# Mutating a helical minibinder against CbpM

The target was chaperone modulatory protein CbpM from Skermanella, possibly a single domain of it: MMALEQVLAAVGRVDRQDLTLWIERRWVRPHHEGGGYVFTELDVARVTLICEMRHDLAIDDEAMPVVLGLMDQLYGMRRRVRHLVDAVSAQPEEVRRAIAAELKRQAAED

The starting design was an 83-residue minibinder: MFEKAKKTAQKLVRFMYLQFIEDRNESDDPHKESWLEKAKELFEEASSILESLDGSNSIRDIIRVVKEFGDGHTQIRINKLFN

Predicted complex (target, then binder):
Amino acid sequence: MMALEQVLAAVGRVDRQDLTLWIERRWVRPHHEGGGYVFTELDVARVTLICEMRHDLAIDDEAMPVVLGLMDQLYGMRRRVRHLVDAVSAQPEEVRRAIAAELKRQAAED
Amino acid sequence: MFEKAKKTAQKLVRFMYLQFIEDRNESDDPHKESWLEKAKELFEEASSILESLDGSNSIRDIIRVVKEFGDGHTQIRINKLFN
Repeated sequence: MMALEQVLAAVGRVDRQDLTLWIERRWVRPHHEGGGYVFTELDVARVTLICEMRHDLAIDDEAMPVVLGLMDQLYGMRRRVRHLVDAVSAQPEEVRRAIAAELKRQAAED
Repeated sequence: MFEKAKKTAQKLVRFMYLQFIEDRNESDDPHKESWLEKAKELFEEASSILESLDGSNSIRDIIRVVKEFGDGHTQIRINKLFN
């Protein structure tokens, strides 16, 4: 967990003004506690990725929310897949086997 | 452009790995430690391949590594159904 000042030092390619703006734009969403922000390792990795895309790939402020939005959508879909797998795994063996067999049949058609 | 795409891909692969870790830590599945270990192995392999790519490779090679990492990540989720 890092405070905002620690993120600025660790990432090195973002200043306070930009990072504050990215939080305001919700491009990165750290927790807010006691009047300060708390960045997880995932939050820091997201800041680092935004820096790389902006500075090195020239993804501008109009395109950045589109890219981040698609990444968030993909993550959401992956979480939904896990939820489905967990739900199936909680079913009786007969049901699990039937679903698994159908999935194998569909994969074989590819 | 190749080196910039490679650096971005390295950051993207790490970000996706951390997303997987966060998602799996929210699961109560008793086998989640095995999945986390497989995810770490997949991440380390993708990172190693990306690091080995240089100017003799194309951007298509970078895209392939990232795609294969994402596909492997999804497959870890699905494989529970077959075991």

The site lay along the target's helices. Binder helix 1 covered a hydrophobic patch formed by target L42, A45, L49 and M71, bordered by the acidic E41, E52 and D56. The end of that helix and the following loop met target R79, R82 and D86, while binder helix 3 ran from target R78 past V81 and V85 to L103.

Every structure and binding outcome here was predicted by computation, and none was measured.

## Q19I

Binder Q19, in helix 1, rested against target L42 and Y75. With isoleucine there, the variant was predicted to bind far worse than the starting design, and the mutation was dropped. No reliable pose emerged, so the new contacts were unknown. A shorter, β-branched side chain may have fitted poorly where the flexible, polar glutamine had been.

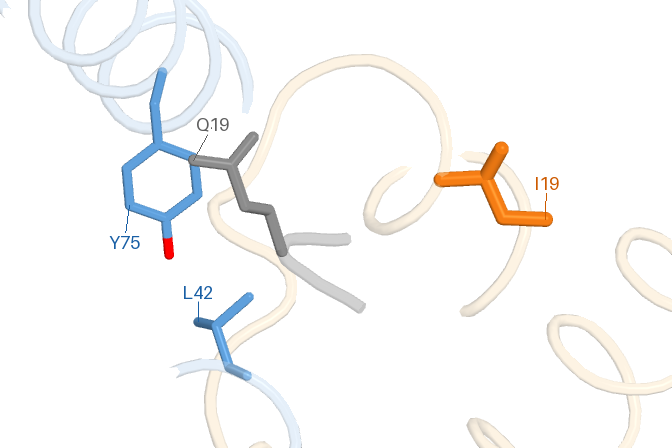
Q19I laid onto the earlier design's pose near target L42 and Y75, with the old side chain gray, the new one orange and target residues blue. Here and below, any dashes link polar atoms that lie close in one sampled model; the text goes by what most predictions agree on, which may be fewer bonds.

## R77Y

In helix 3, binder R77 lay against target R78, V81 and R82 and hydrogen-bonded to the R78 backbone. Predicted affinity rose with tyrosine, making this the best design so far.

Y77 kept only the contact with target R82. Elsewhere, binder L81 gained a backbone hydrogen bond to target R96, and binder R24 stopped leaning on target R82. Removing a positive charge from between two target arginines probably outweighed the lost contacts.

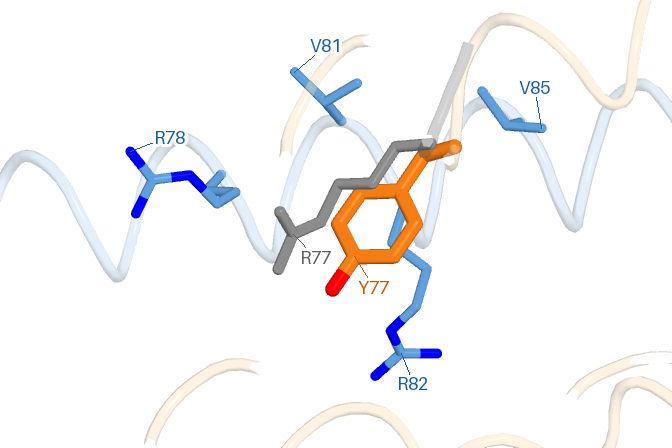
R77Y with target R78, V81, R82 and V85.

## D29N

Binder D29 sat in the loop after helix 1, close to the similarly charged target D86. The asparagine variant scored above the best design so far and was carried forward.

N29 hydrogen-bonded to target D86 and S89. Binder S27 also gained a hydrogen bond to D86, and binder G70 a backbone one to target R78, although binder K80 lost its contacts with target V85 and D86. An amide can donate hydrogen bonds where a carboxylate cannot, so the swap likely turned repulsion into attraction with little change in shape.

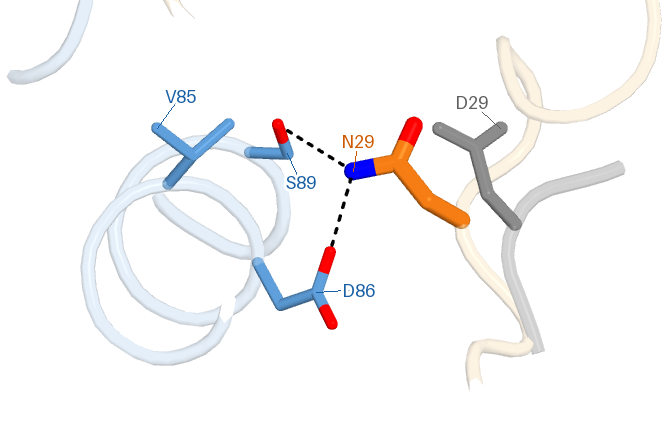
D29N with target V85, D86 and S89.

## L18N

Binder L18, in helix 1, covered target E41 and L42. Changing it to asparagine made the modelled interface deteriorate sharply, so leucine stayed. N18 touched only L42, and the salt bridge between binder R14 and target E41 disappeared. The likely cost was putting a polar amide where leucine had shielded the edge of the hydrophobic patch.

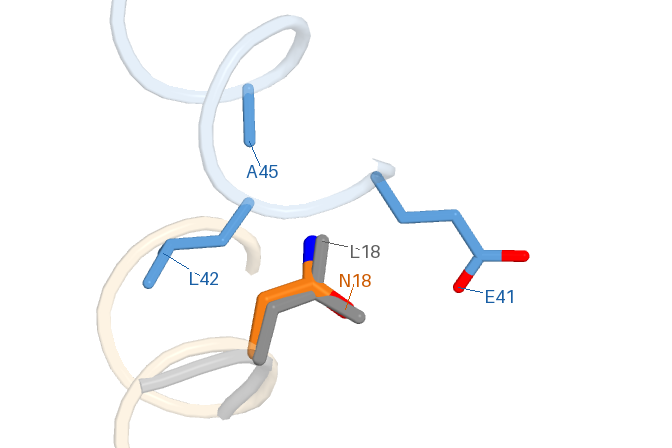
L18N with target E41, L42 and A45.

## W35Y

From helix 2, binder W35 leaned on target R82. The tyrosine variant was predicted to bind worse and was set aside. Y35 made no lasting target contact, binder N29 lost its hydrogen bond to target S89, and the positive binder R24 came up against target R82. The larger indole probably reached the arginine and supported the nearby loop in a way tyrosine could not.

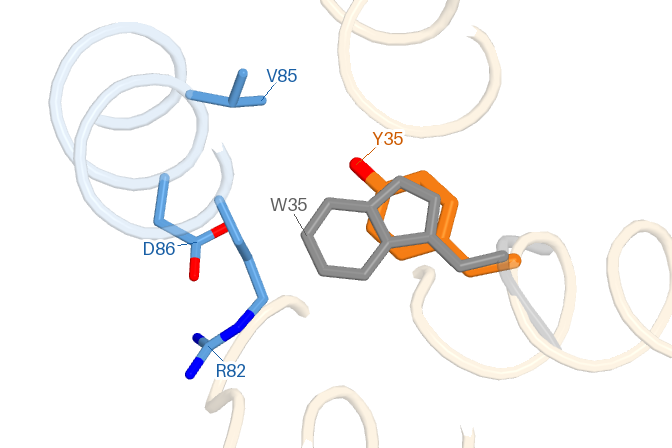
W35Y with target R82, V85 and D86.

## S27N

Binder loop residue S27 touched target R82 and hydrogen-bonded to target D86. Predicted affinity fell steeply with asparagine, and serine was retained. The variant could not be placed on the target with confidence, leaving no contacts to explain the result. One possibility is that the loop had room only for a small side chain here.

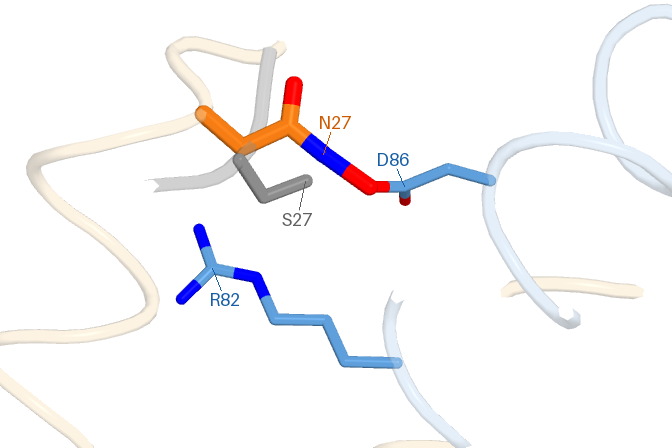
S27N with target R82 and D86.

## T8D

Binder T8, early in helix 1, sat against target L57. With aspartate, the variant scored far below the best design so far and was discarded. D8 lay against target D56 and close to E52, no longer contacting L57. Repulsion from those acidic neighbours, together with the lost nonpolar contact, was the likely cause.

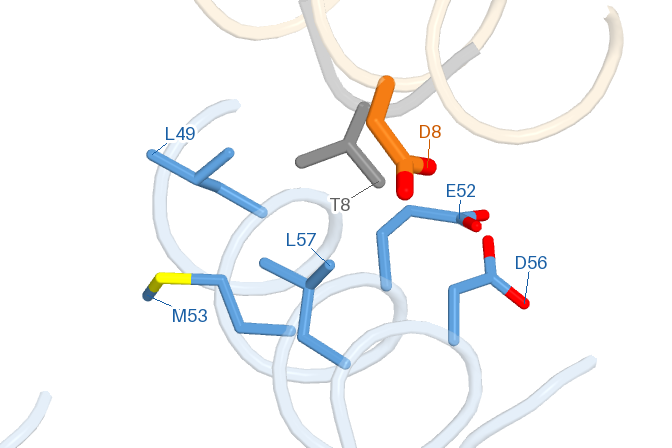
T8D with target L49, E52, M53, D56 and L57.

## R14N

Binder R14, in helix 1, formed a salt bridge with target E41. Asparagine left predicted affinity about the same and was not adopted. N14 had no stable partner on the target, while binder Q19, Y77 and I78 gained contacts with target Y75, V85 and V81, respectively. Either these compensated or the bridge contributed little, as is common for solvent-exposed ion pairs.

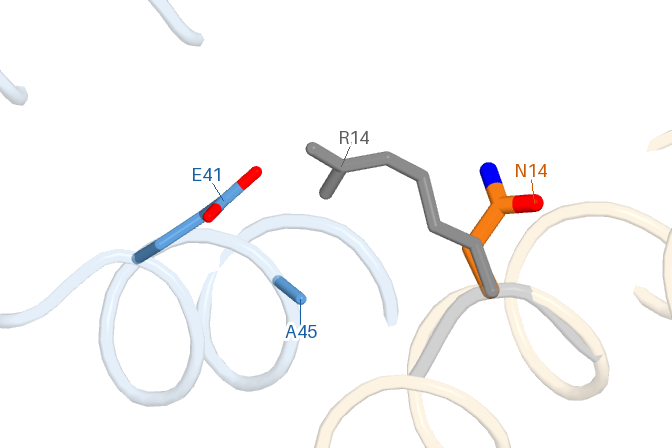
R14N with target E41 and A45.

## G70A

Binder G70, in helix 3, made a backbone hydrogen bond to target R78. The alanine variant scored about level with the best design so far, which stayed as it was. A70 made no persistent target contact. Alanine's greater preference for helices may have offset the lost bond, or the bond may have been worth little.

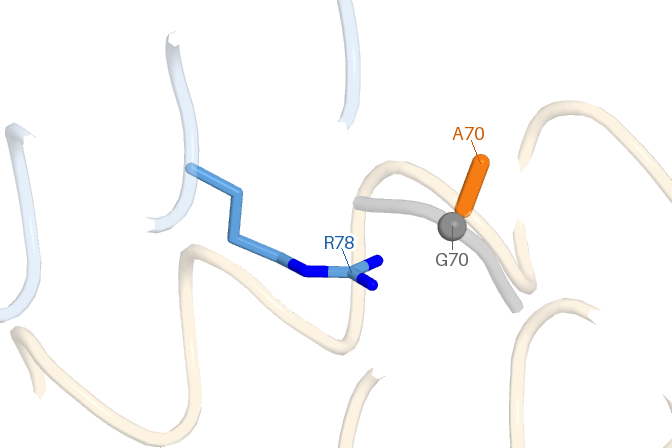
G70A with target R78.

## L12F

In helix 1, binder L12 met target L49. Phenylalanine made little difference to predicted binding and was not kept. F12 still met L49 and also reached target M71, while the bond from binder G70 to target R78 was lost. The patch appeared to accept a larger hydrophobic residue without rewarding it.

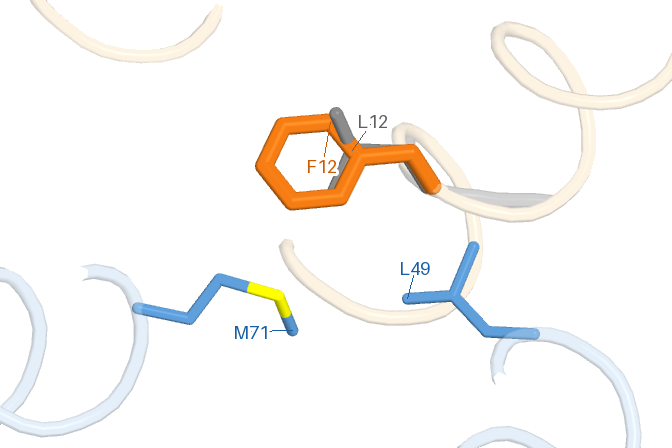
L12F with target L49 and M71.

## G70S and H73L

These helix 3 mutations came together, and both old residues faced target R78: binder G70 bonded to it through the backbone, and binder H73 rested against it. The modelled interface improved, and both mutations were carried forward.

S70 kept the backbone bond and added a side-chain hydrogen bond to R78, while L73 preserved the packing. Binder I78 also settled against target V81. The hydroxyl may have helped hold the arginine, and leucine may have suited its aliphatic stem, but neither mutation was tried alone, so the credit could not be divided.

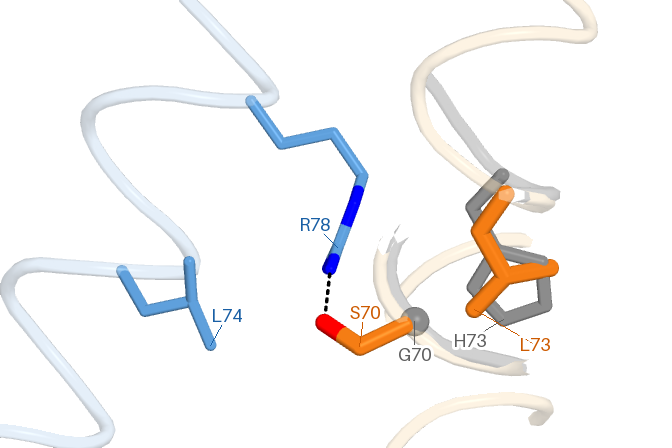
G70S and H73L with target L74 and R78.

## N29F

Binder N29 hydrogen-bonded from the loop to target D86 and S89. The phenylalanine variant was predicted to bind much worse, so asparagine remained.

F29 lay against D86 without either bond. Binder S27 lost its bond to D86 too, and binder D23 and W35 no longer packed against target R82. Binder K80 regained its salt bridge to target D86, which was evidently not enough. Taken with D29N, this suggested that the position needed a neutral hydrogen-bond donor to organize the loop.

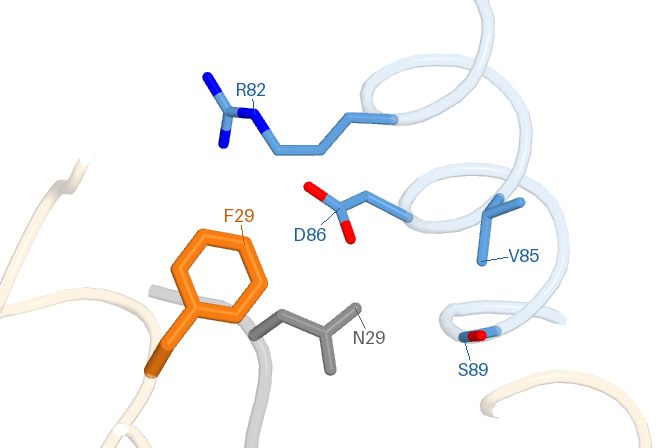
N29F with target R82, V85, D86 and S89.

## K80S

Binder K80, near the end of helix 3, had no consistent target contact by this stage. Serine raised predicted affinity, and the variant became the best design so far.

S80 only grazed target V85, but binder L81 recovered the backbone hydrogen bond to target R96 that had been lost with D29N. Removing a long, charged side chain may have let the helix end settle closer, though serine's own contact explained little.

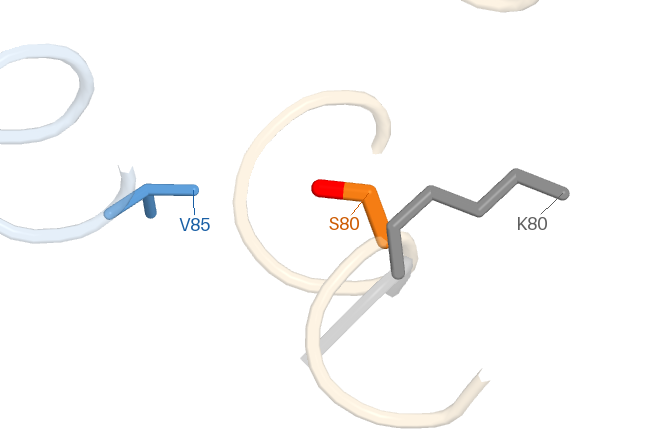
K80S with target V85.

## K7Y

Binder K7, in helix 1, just brushed target E52. Predicted binding was essentially unchanged with tyrosine, and lysine stayed. Y7 made the same glancing contact, suggesting that the position was too peripheral for either charge or an aromatic ring to matter much.

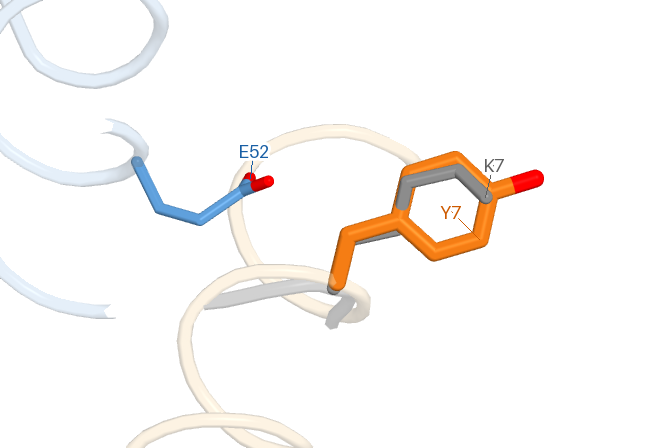
K7Y with target E52.

## R14I

Binder R14, still paired with target E41 from helix 1, was changed this time to isoleucine. The variant roughly tied with the best design so far and was not taken forward. I14 did not hold any target contact. Since polar and hydrophobic replacements both gave up the salt bridge at no clear cost, it was probably dispensable.

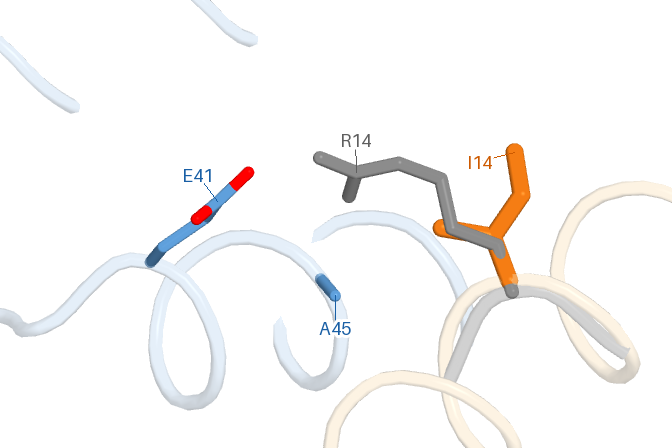
R14I with target E41 and A45.

## Y77L

Binder Y77, in helix 3, now lay against target R78 and R82. Predicted affinity held about steady with leucine, so tyrosine was left in place. L77 touched only R82. This supported the inference that the earlier gain from R77Y came from removing the positive charge more than from adding a ring.

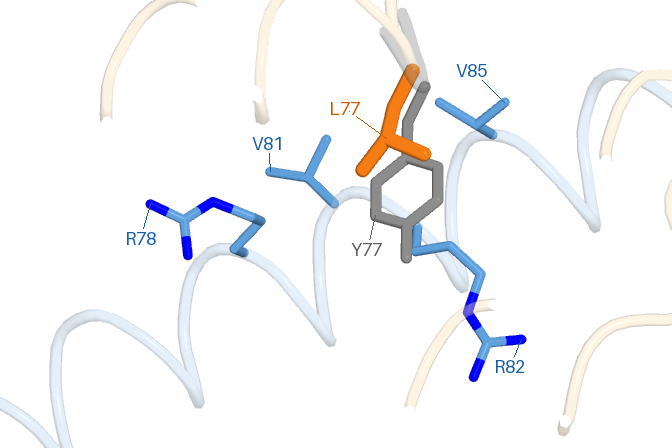
Y77L with target R78, V81, R82 and V85.

## The final design

The best design overall was the K80S variant, which carried D29N, G70S, H73L, R77Y and K80S. It was predicted to bind far better than the start, and its interface was modelled with confidence.

Its sequence was: MFEKAKKTAQKLVRFMYLQFIEDRNESDNPHKESWLEKAKELFEEASSILESLDGSNSIRDIIRVVKEFSDGLTQIYINSLFN

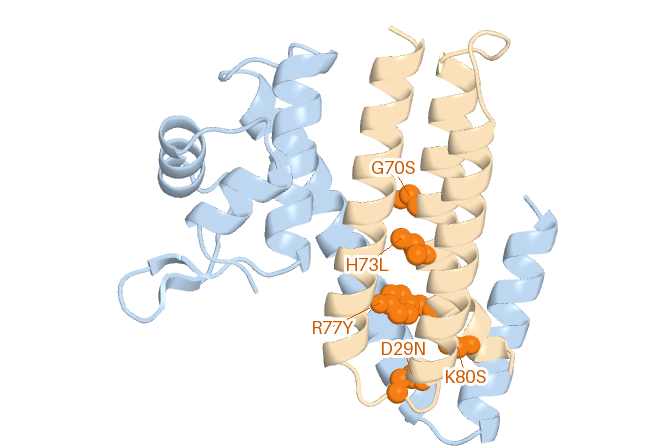
The final complex, with the target pale blue, the binder pale orange and the side chains that differ from the start as orange spheres.

## What CbpM wants from a binder

Along binder helix 1, the predictions favored nonpolar cover for target L42 and L49, with leucine at position 18 and leucine or phenylalanine at 12. Binder F15 sat at the centre of that patch, though it was never varied. Glutamine was strongly preferred to isoleucine at 19, and threonine to aspartate at 8, next to target E52 and D56. Binder positions 7 and 14 tolerated the changes tried.

Around target R79 and R82, the models placed salt bridges from binder D23 and E26, both untested, and favored tryptophan over tyrosine at 35. Near target D86 and S89, they favored compact, neutral hydrogen-bond donors in the binder loop: serine at 27 and asparagine at 29.

On binder helix 3, the predictions favored S70 and L73 as a pair, an uncharged tyrosine or leucine at 77, and serine over lysine at 80. Binder L81 and F82, also unvaried, covered the hydrophobic surface around target V88 and L103. Overall, the predictions argued against like charges facing the target at binder positions 8, 29 and 77, a small polar residue at 18, and extra bulk at 27 or 29.